Target, 50S ribosomal protein L30 from Gemmatimonadota: MARNPVVGRQGPGHRAATIPAESEAKTLDVRQTRSSIGHPDTMRRTLRALGIRHHQQTVRVTNTESIRGMLYKVRHLIEVTPA

Starting antibody Fv: VH: EVQLVESGGGLIQPGGSLRLSCVVSGFSIETYAMSWIRQAPGKGLEWVSVIFVSLITKYADSVKGRFTISRDSSQNTLYLQMNSLRAEDTAVYYCARNDGYFDAWGQGTLVTVSS VL: DIQMTQSPSPLSASVGDRVTITCQASQDISNDLNWYQQKPGKAPKLLIHDASKLEAGVPSRFSGSGSGTDFTFTISSLQPEDIATYYCQQDNSDPNTFGGGTKVEIK

Computed backbone of the complex, before any changes:
């Protein structure tokens, strides 16, 4: 049994994005950091609804509860920073 | 059930202004991109404008600088402000839910621009 | 802007015929191609998205295929209620552009 977490063979961006609380930032910068290829259509549609069509594209969004829900759906494909 | 209802169309002289509204039910306008698409009488479909969840807006070249898309999430309503109207803007205007493709449409509102 | 060229237009066919409509994009749009039906006096209705995926409730006589620049929409056996104008639309890039439409009529 390997106790060494050499399970680093988990791909890049395995970490889900942390989405700042509403109190931490009123607006967020959202960047797609992983391709949506091979993921469910609902994730691609969520990215397109945000205005993101391509890997590496950044958009700015309002930090509302509804938008945080959308970001959660795609959290493994994006990076989120306070804006 | 998803419903989109356009209103605000009518007869206007060239150079005039109109504001179209689209009241939405069955989903929150806050979490979808929304578009206006128009159709001149007897002609095909022409995309006009989109507003994304990020509030980025985009416009067809034929309407840039004259039309403004906006929304009011608290009223679940999409708007199209149309200024400096021209005869070629005469069309039925549809609002549509837009996640890359237009999976829900209103029944449209007619705008006629004529002297 | 990506131009979408749709043919034939118009198209007349008999009930039961196989109907084929083509759509050509001016550049590669992968499978980002959708098909809409518009019956007289009605709003358009989405039938097919992502080139070949049927929307829920759409009859199986409708199908789509293609990728890249060349796309095909097929009605395997034309029914009287299929009298409509059919549009392709690309969503690969903004502005989202429509084909010119194909009006399908019964002989």
């Amino acid at each position: 049994m390997a106790r060494n977490p050499v399970v680093g063979r988990q791909g890049p961006g395995h970490r889900a994005a942390t989405i700042p609380a509403e109190s931490e930032a009123k607006t967020l910068d959202v960047r797609q950091t992983r391709s949506s290829i091979g993921h469910p259509d609902t994730m691609r549609r969520t990215l397109r609804a945000l205005g993101i069509r391509h890997h590496q594209q950044t958009v700015r969004v309002t930090n509302t509860e509804s938008i945080r829900g959308m970001l959660y759906k795609v959290r493994h494909l994006i990076e989120v920073t306070p804006a | 059930e998803v419903q989109l209802v356009e209103s605000g169309g009518g007869l206007i002289q060239p150079g005039g202004s109109l504001r179209l509204s689209c009241v939405v039910s069955g989903f929150s306008i806050e979490t979808y991109a929304m578009s206006w698409i128009r159709q001149a009488p007897g002609k095909g479909l022409e995309w006009v404008s989109v507003i994304f969840v990020s509030l980025i807006t985009k416009y067809a070249d034929s309407v840039k600088g004259r039309f403004t898309i906006s929304r009011d999430s608290s009223q679940n309503t999409l708007y199209l402000q149309m200024n400096s109207l021209r005869a070629e803007d005469t069309a039925v205007y549809y609002c549509a839910r837009n996640d890359g493709y237009f999976d829900a449409w209103g029944q449209g509102t007619l705008v006629t621009v004529s002297s | 802007d990506i131009q979408m060229t749709q043919s034939p237009s118009p198209l007349s066919a008999s009930v039961g015929d196989r109907v084929t409509i083509t759509c050509q994009a001016s550049q590669d749009i992968s499978n980002d191609l959708n098909w809409y039906q518009q019956k007289p006096g009605k709003a358009p209705k989405l039938l097919i998205h992502d080139a070949s995926k049927l929307e829920a409730g759409v009859p199986s006589r409708f199908s789509g295929s293609g990728s890249g620049t060349d796309f095909t929409f097929t009605i395997s056996s034309l029914q009287p209620e299929d009298i409509a104008t059919y549009y392709c639309q690309q969503d690969n890039s903004d502005p989202n552009t429509f084909g010119g439409g194909t009006k399908v009529e019964i002989k």

Binder residues carry H: or L: for the heavy or light chain, unprefixed residues are the target's, and numbering is sequential along each chain. The site includes a charged helical stretch (Asp41, Arg44, Arg45, Arg48) that runs through Ala49 and Leu50 into a loop bearing Gly51 and Arg53. Nearby lie strand residues Val59 to Val61, loop residue Thr64, and helical Ser66, Ile67 and Met70.

At the start, CDR-H1 and CDR-H2 cover the uncharged part, while CDR-H3 and the light chain face the charges. Each variant is made from the baseline, the best design so far. Every structure and outcome here is computed, and none is measured.

## Heavy 54

Q: What does H:S54T do in CDR-H2?

A: The variant is expected to be a weaker binder. H:Ser54 hydrogen-bonds to the Leu50 backbone and rests against Val59. Threonine keeps a hydroxyl, but its added methyl may crowd this spot. No reliable pose emerges to confirm that.

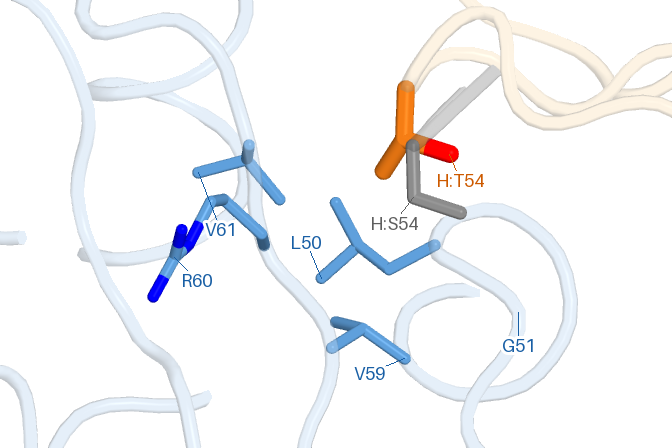
H:S54T near Leu50 and Val59, with the old side chain gray, the new one orange and target residues blue. In every panel, a dashed line is a polar contact in that particular model; only those that persist from model to model count as bonds in the text.

## Light 91

Q: How does L:D91H fare in CDR-L3?

A: It underperforms in silico. L:Asp91 forms a salt bridge with Arg48 and a backbone hydrogen bond to Arg53. Histidine gives up the negative charge, which may matter in this setting, but the variant's placement is too uncertain to interpret.

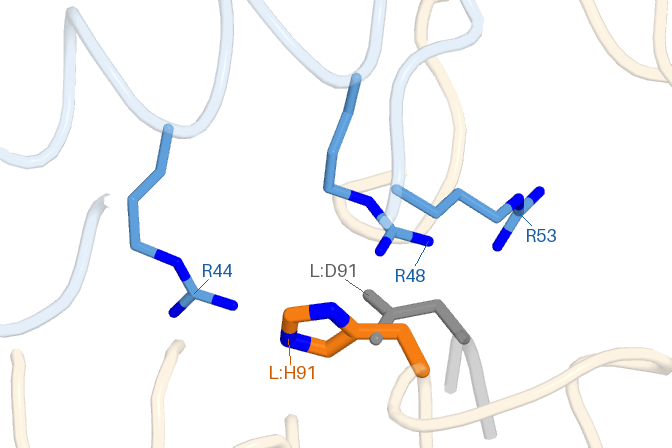
L:D91H with Arg44, Arg48 and Arg53.

## Heavy 52

Q: What follows from H:F52Q in CDR-H2?

A: A large predicted loss. H:Phe52 lies against Gly51, where the lack of a side chain exposes backbone to a flat ring. Flexible, polar glutamine is probably a poor replacement, and the complex cannot be modelled with confidence.

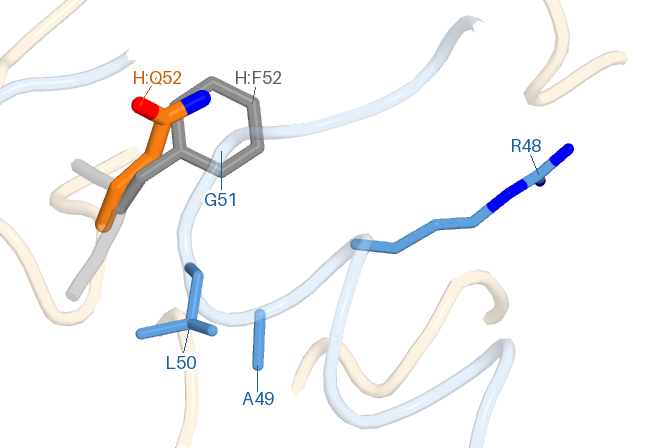
H:F52Q beside Ala49, Leu50 and Gly51.

## Heavy 30

Q: Where does H:E30I, in CDR-H1, leave the design?

A: It is inferior by the score. H:Glu30 hydrogen-bonds to Thr64 and touches Ser66. Isoleucine's side chain cannot hydrogen-bond, so it likely suits these hydroxyl-bearing neighbours less well. The variant has no dependable pose.

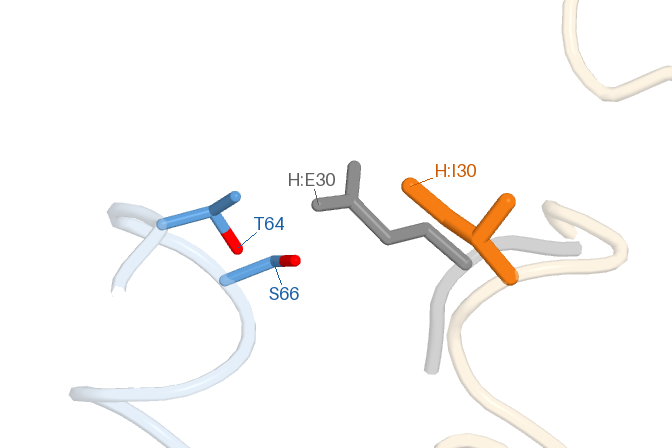
H:E30I with Thr64 and Ser66.

## Heavy 101

Q: What is the effect of H:Y101R in CDR-H3?

A: The variant outperforms in silico and becomes the baseline. H:Tyr101 hydrogen-bonds to Arg45 and lies against it. Arginine still lies there and forms a salt bridge with Asp41, while L:Lys53 loses its own bridge to that residue. The new pairing apparently outweighs the closeness of the like charges on Arg44 and Arg45.

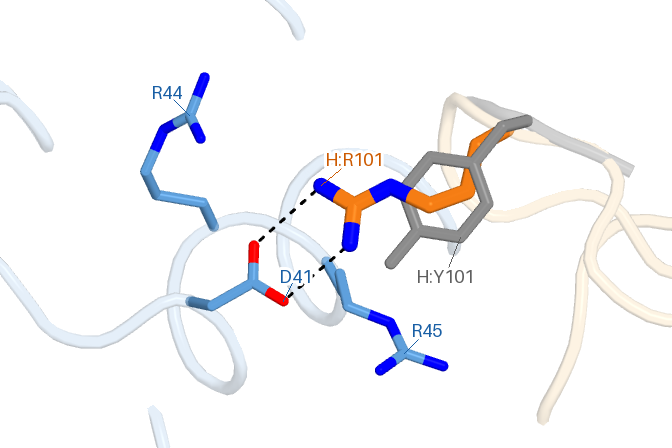
H:Y101R among Asp41, Arg44 and Arg45.

## Light 93

Q: What comes of L:S93A in CDR-L3?

A: The prediction is essentially unchanged, and the baseline stays. Serine and alanine both merely graze Arg53, so the hydroxyl seems to contribute little. L:Asp91 picks up a salt bridge with Arg53, to no evident benefit.

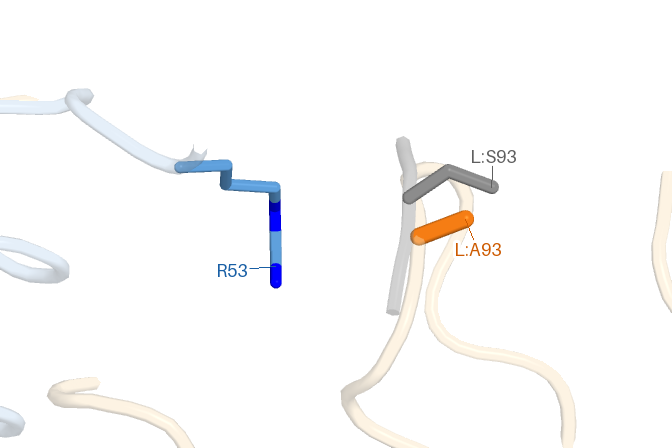
L:S93A near Arg53.

## Heavy 31 and light 94

Q: How do H:T31K/L:D94A, in CDR-H1 and CDR-L3, work together?

A: They are about level by the score and are not kept. H:Thr31 sits against Ser66 and Met70, whereas lysine finds no steady partner. L:Asp94's salt bridge with Arg53 gives way to a backbone-to-backbone hydrogen bond between alanine and Ala83. The antibody takes a different pose, so the tie does not show that the original contacts are dispensable.

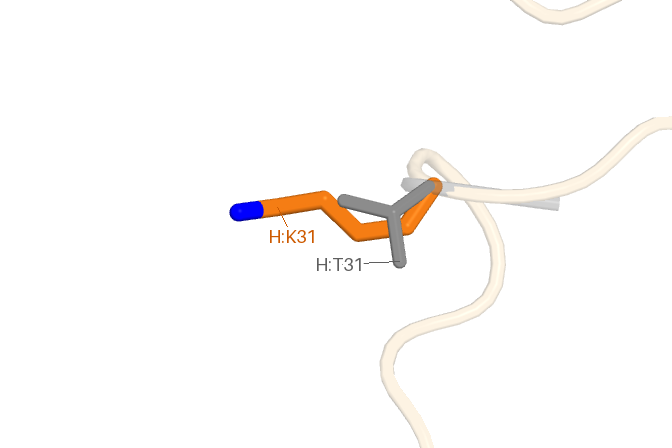
H:T31K with the old binder laid onto the new pose, and no target residue close enough to draw.

## Heavy 53

Q: What happens with H:V53L in CDR-H2?

A: A weaker binder is expected. Both residues make a backbone-to-backbone hydrogen bond with Ala49 and nestle among Ala49, Leu50, Ile67 and Met70. However, H:Glu30 loses its hydrogen bond to Thr64. Perhaps the larger leucine shifts the neighbouring loop in a hydrophobic patch that valine already fills.

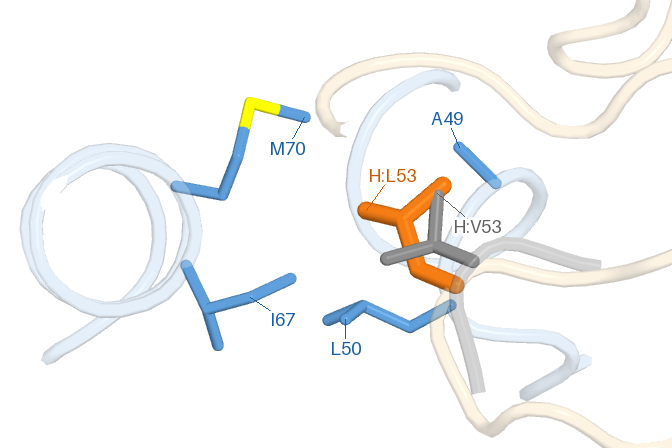
H:V53L against Ala49, Leu50, Ile67 and Met70.

## Heavy 99

Q: How does H:D99Y in CDR-H3 compare?

A: It is a predicted loss. In this baseline, H:Asp99 both touches Arg45 and forms a salt bridge with it, and tyrosine keeps only the touch. H:Ala33 gains contact with Ala49 and H:Arg101 sits farther from Arg44, but these changes apparently fail to make up for the lost charge pair.

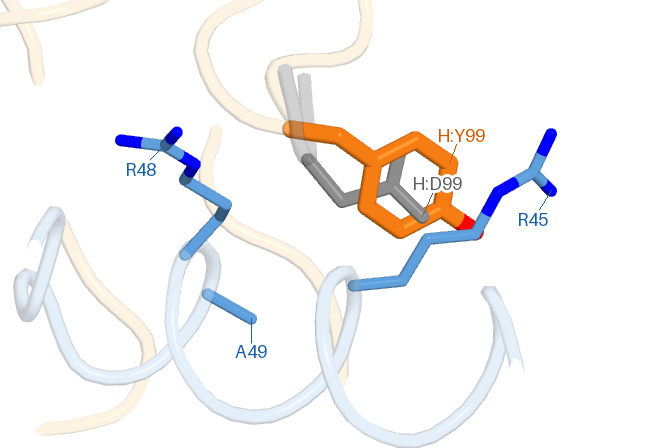
H:D99Y with Arg45, Arg48 and Ala49.

## Heavy 99 and 100

Q: What about H:D99N/H:G100D, both in CDR-H3?

A: The pair is superior by the score and is carried forward. H:Asn99 gives up the Arg45 salt bridge and only brushes that residue. Where glycine hardly reached Arg48, H:Asp100 bridges to it and leans on Arg45, despite nearby Asp41. H:Phe52 gains contact with Ala49, while H:Asp103 loses a bridge to Arg45.

Moving the acid along the loop may suit the arginines better than simply removing it, though neither substitution is tested alone.

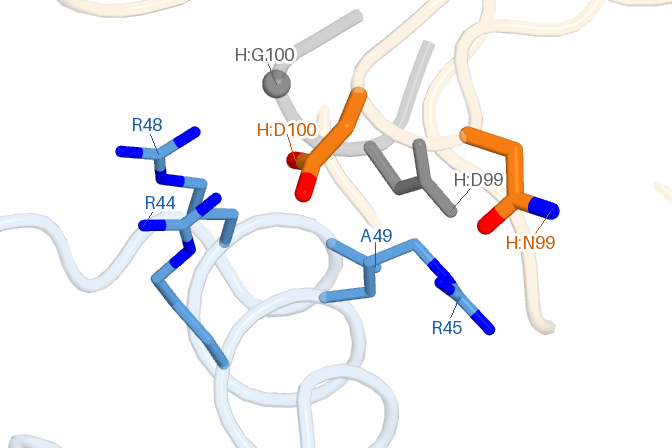
H:D99N/H:G100D facing Arg44, Arg45, Arg48 and Ala49.

## Light 93 again

Q: What does L:S93N bring to CDR-L3?

A: The variant underperforms in silico. Serine has no steady contact in this baseline, and asparagine only skims Arg53. H:Asp100 gains packing against Arg48, and L:Asp94 against Arg53, so the contacts do not explain the loss.

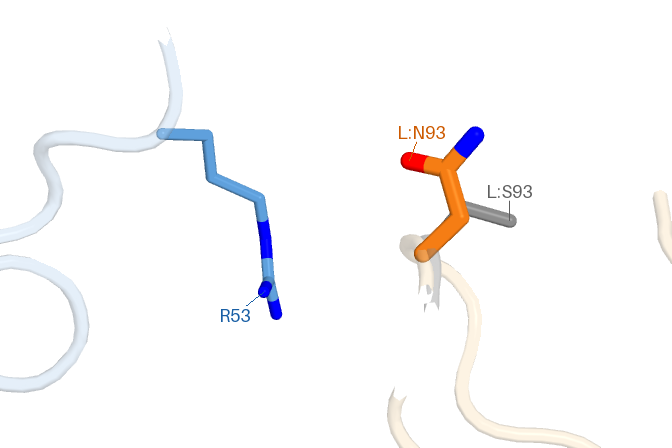
L:S93N near Arg53.

## Heavy 31 and 54

Q: What results from H:T31K/H:S54N, in CDR-H1 and CDR-H2?

A: It is expected to be a much weaker binder. The substitutions replace the threonine resting on Ser66 and Met70 and the serine bonded to the Leu50 backbone. Both new residues are larger and may fit poorly, but no trustworthy pose results, and their effects cannot be separated.

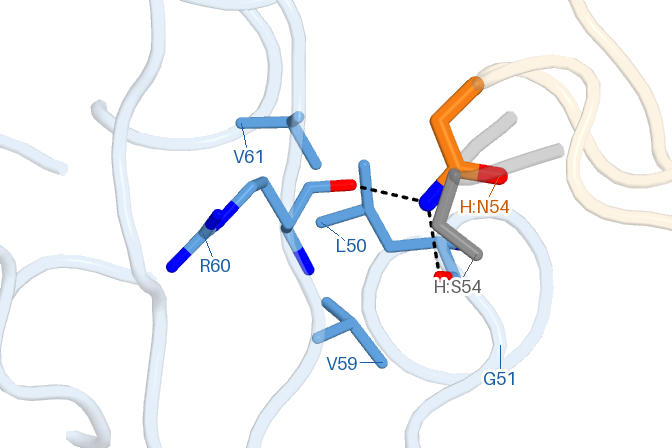
H:S54N near Leu50, Gly51 and Val59.

## Heavy 32, light 50 and 91

Q: How does H:Y32N/L:D50E/L:D91H fare, across CDR-H1, CDR-L2 and CDR-L3?

A: It is a predicted gain and the new baseline. Neither residue at H:32 has steady target contact. L:Asp50 lies near Asp41 and by now lacks its original Arg44 salt bridge, which the longer glutamate restores. L:Asp91 has only a backbone hydrogen bond to Arg48, while histidine makes such bonds to Arg48 and Arg53. H:Ala33 and H:Asn99 meet Ala49 as H:Phe52 leaves it, and H:Asp100 settles against Arg44.

L:D91H underperformed alone, but there it removed a salt bridge that this baseline already lacks. Context may matter, and no single substitution can claim the gain.

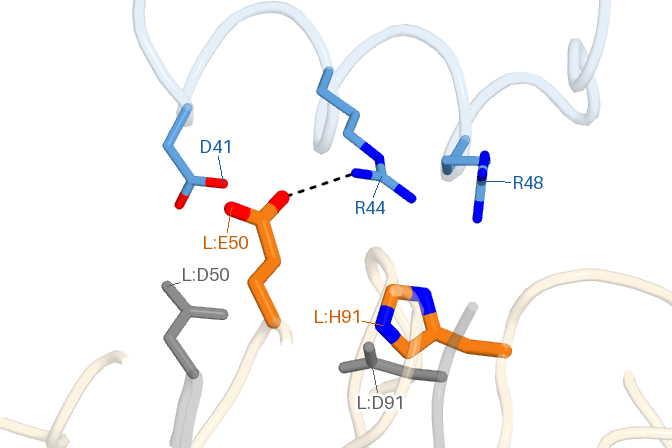
L:D91H/L:D50E with Asp41, Arg44 and Arg48.

## Heavy 98, light 50 and 92

Q: What is the outcome of H:N98I/L:E50D/L:N92D, across CDR-H3, CDR-L2 and CDR-L3?

A: This variant is inferior by the score. H:98 makes no steady contact either way, and L:Asp50 retains the Arg44 bridge. L:Asn92's backbone hydrogen bond to Arg53 fades to a glancing touch with aspartate. H:Asp100 loses its packing and salt bridge with Arg48, which pairs with L:Asp32 instead, and H:Arg101 nears Arg44. This rearrangement could be the cost, but its source is unclear.

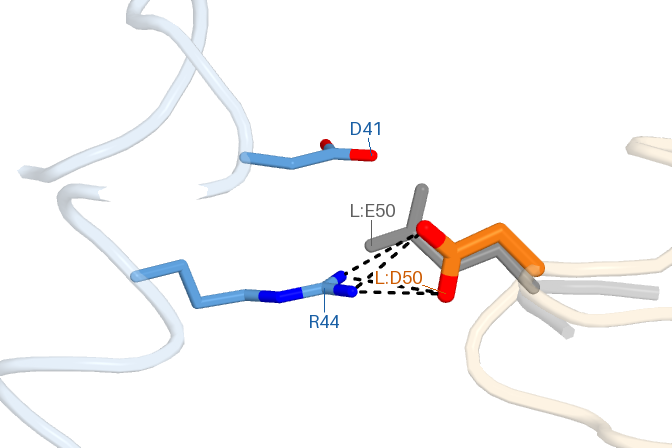
L:E50D beside Asp41 and Arg44.

## Light 92

Q: What does L:N92K do in CDR-L3?

A: It makes no real difference in silico, so asparagine stays. Lysine loses the backbone hydrogen bond to Arg53 and scarcely reaches that residue. Elsewhere, H:Phe52 touches Leu50 and H:Arg101 approaches Arg44. The lost bond therefore looks nonessential.

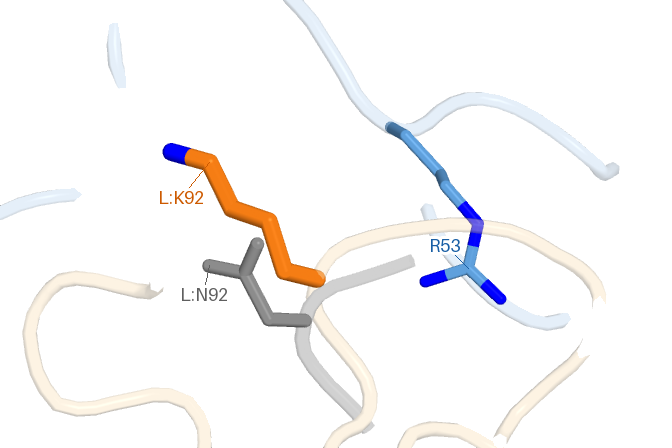
L:N92K near Arg53.

## Heavy 54 and 101, light 94

Q: Where does H:S54M/H:R101L/L:D94G lead, across CDR-H2, CDR-H3 and CDR-L3?

A: To a large predicted loss, with no credible pose. Methionine lacks serine's hydroxyl for the Leu50 backbone, leucine cannot form arginine's bridge to Asp41, and glycine cannot form aspartate's bridge to Arg53. Any of these could contribute.

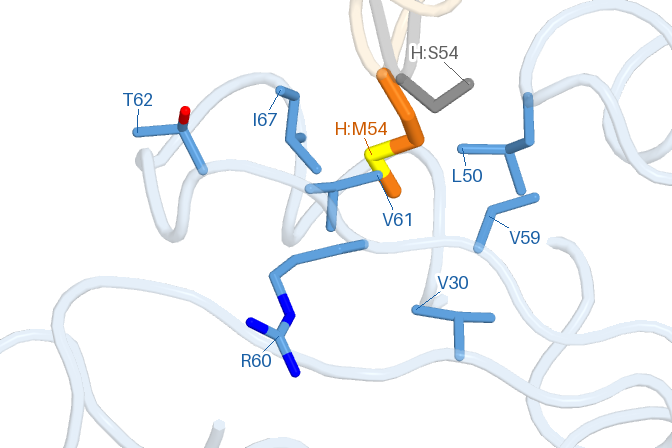
H:S54M near Leu50, Val59 and Val61, with the variant laid onto the earlier design's pose.

## Heavy 31 and 54, light 92

Q: How does H:T31Q/H:S54Q/L:N92D compare, across CDR-H1, CDR-H2 and CDR-L3?

A: It is far inferior by the score. H:Gln31 hydrogen-bonds to Ser66 and keeps threonine's contact with Met70. H:Gln54 preserves the bond to the Leu50 backbone but lies against Leu50 and Val61 instead of Val59. L:92's backbone hydrogen bond moves from Arg53 to His54.

Meanwhile, H:Glu30 loses its bond to Thr64, H:Ile56 leaves Val59 and H:Asn99 leaves Ala49. L:Asp32 bridges to Arg48, and H:Arg101 nears Arg44. The longer glutamines may keep their own bonds while displacing their neighbours, although no substitution is isolated.

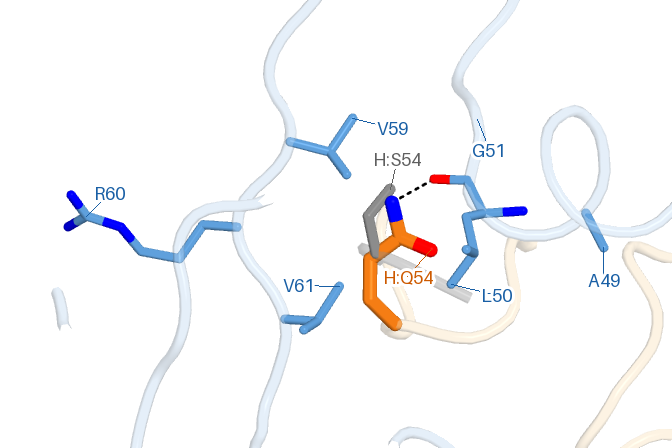
H:S54Q with Leu50, Val59 and Val61.

## Heavy 103

Q: What follows from H:D103E in CDR-H3?

A: The variant is expected to be a stronger binder and is kept. H:Asp103 has regained its salt bridge with Arg45 in this baseline, and glutamate makes the same one. The added length might ease the geometry, but the contacts alone do not account for the gain.

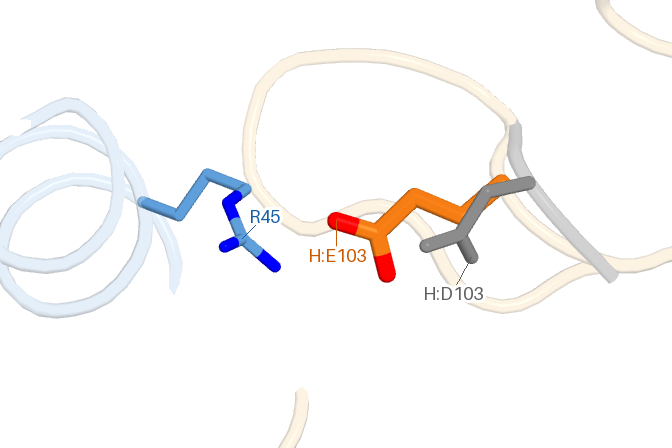
H:D103E with Arg45.

## What the predictions favor

That variant is the best overall, far superior to the start by the score and with a confidently modelled interface. It carries H:Y32N/H:D99N/H:G100D/H:Y101R/H:D103E/L:D50E/L:D91H.

Final design: VH: EVQLVESGGGLIQPGGSLRLSCVVSGFSIETNAMSWIRQAPGKGLEWVSVIFVSLITKYADSVKGRFTISRDSSQNTLYLQMNSLRAEDTAVYYCARNNDRFEAWGQGTLVTVSS VL: DIQMTQSPSPLSASVGDRVTITCQASQDISNDLNWYQQKPGKAPKLLIHEASKLEAGVPSRFSGSGSGTDFTFTISSLQPEDIATYYCQQHNSDPNTFGGGTKVEIK

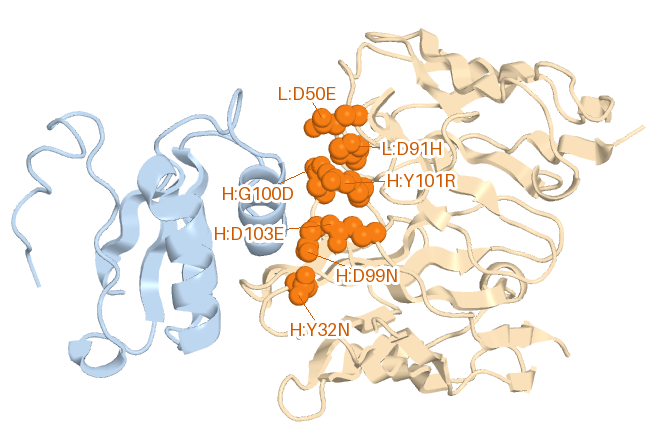
The final complex, with the target pale blue, the binder pale orange and side chains that differ from the start as orange spheres.

On the uncharged part of the site, the predictions favor the original close fit: an aromatic H:Phe52 over Gly51, a compact H:Val53 among Ala49, Leu50, Ile67 and Met70, and a small H:Ser54 bonded to the Leu50 backbone. H:Glu30 supplies a polar partner for Thr64, H:Thr31 covers Ser66 and Met70, and H:Ile56 covers Val59.

On the charged part, they favor well-placed acids: H:Asp100 for Arg44 and Arg48, H:Glu103 for Arg45, L:Asp32 and L:Glu50 for Arg44, and L:Asp94 for Arg53. Asp41 calls for the opposite charge, supplied by H:Arg101. L:92 and L:93 tolerate some changes but yield no predicted gain.

The predictions argue against enlarging H:53 or H:54, replacing the H:52 ring with glutamine, making H:30 hydrophobic, or removing an arginine's acidic partner without providing another nearby.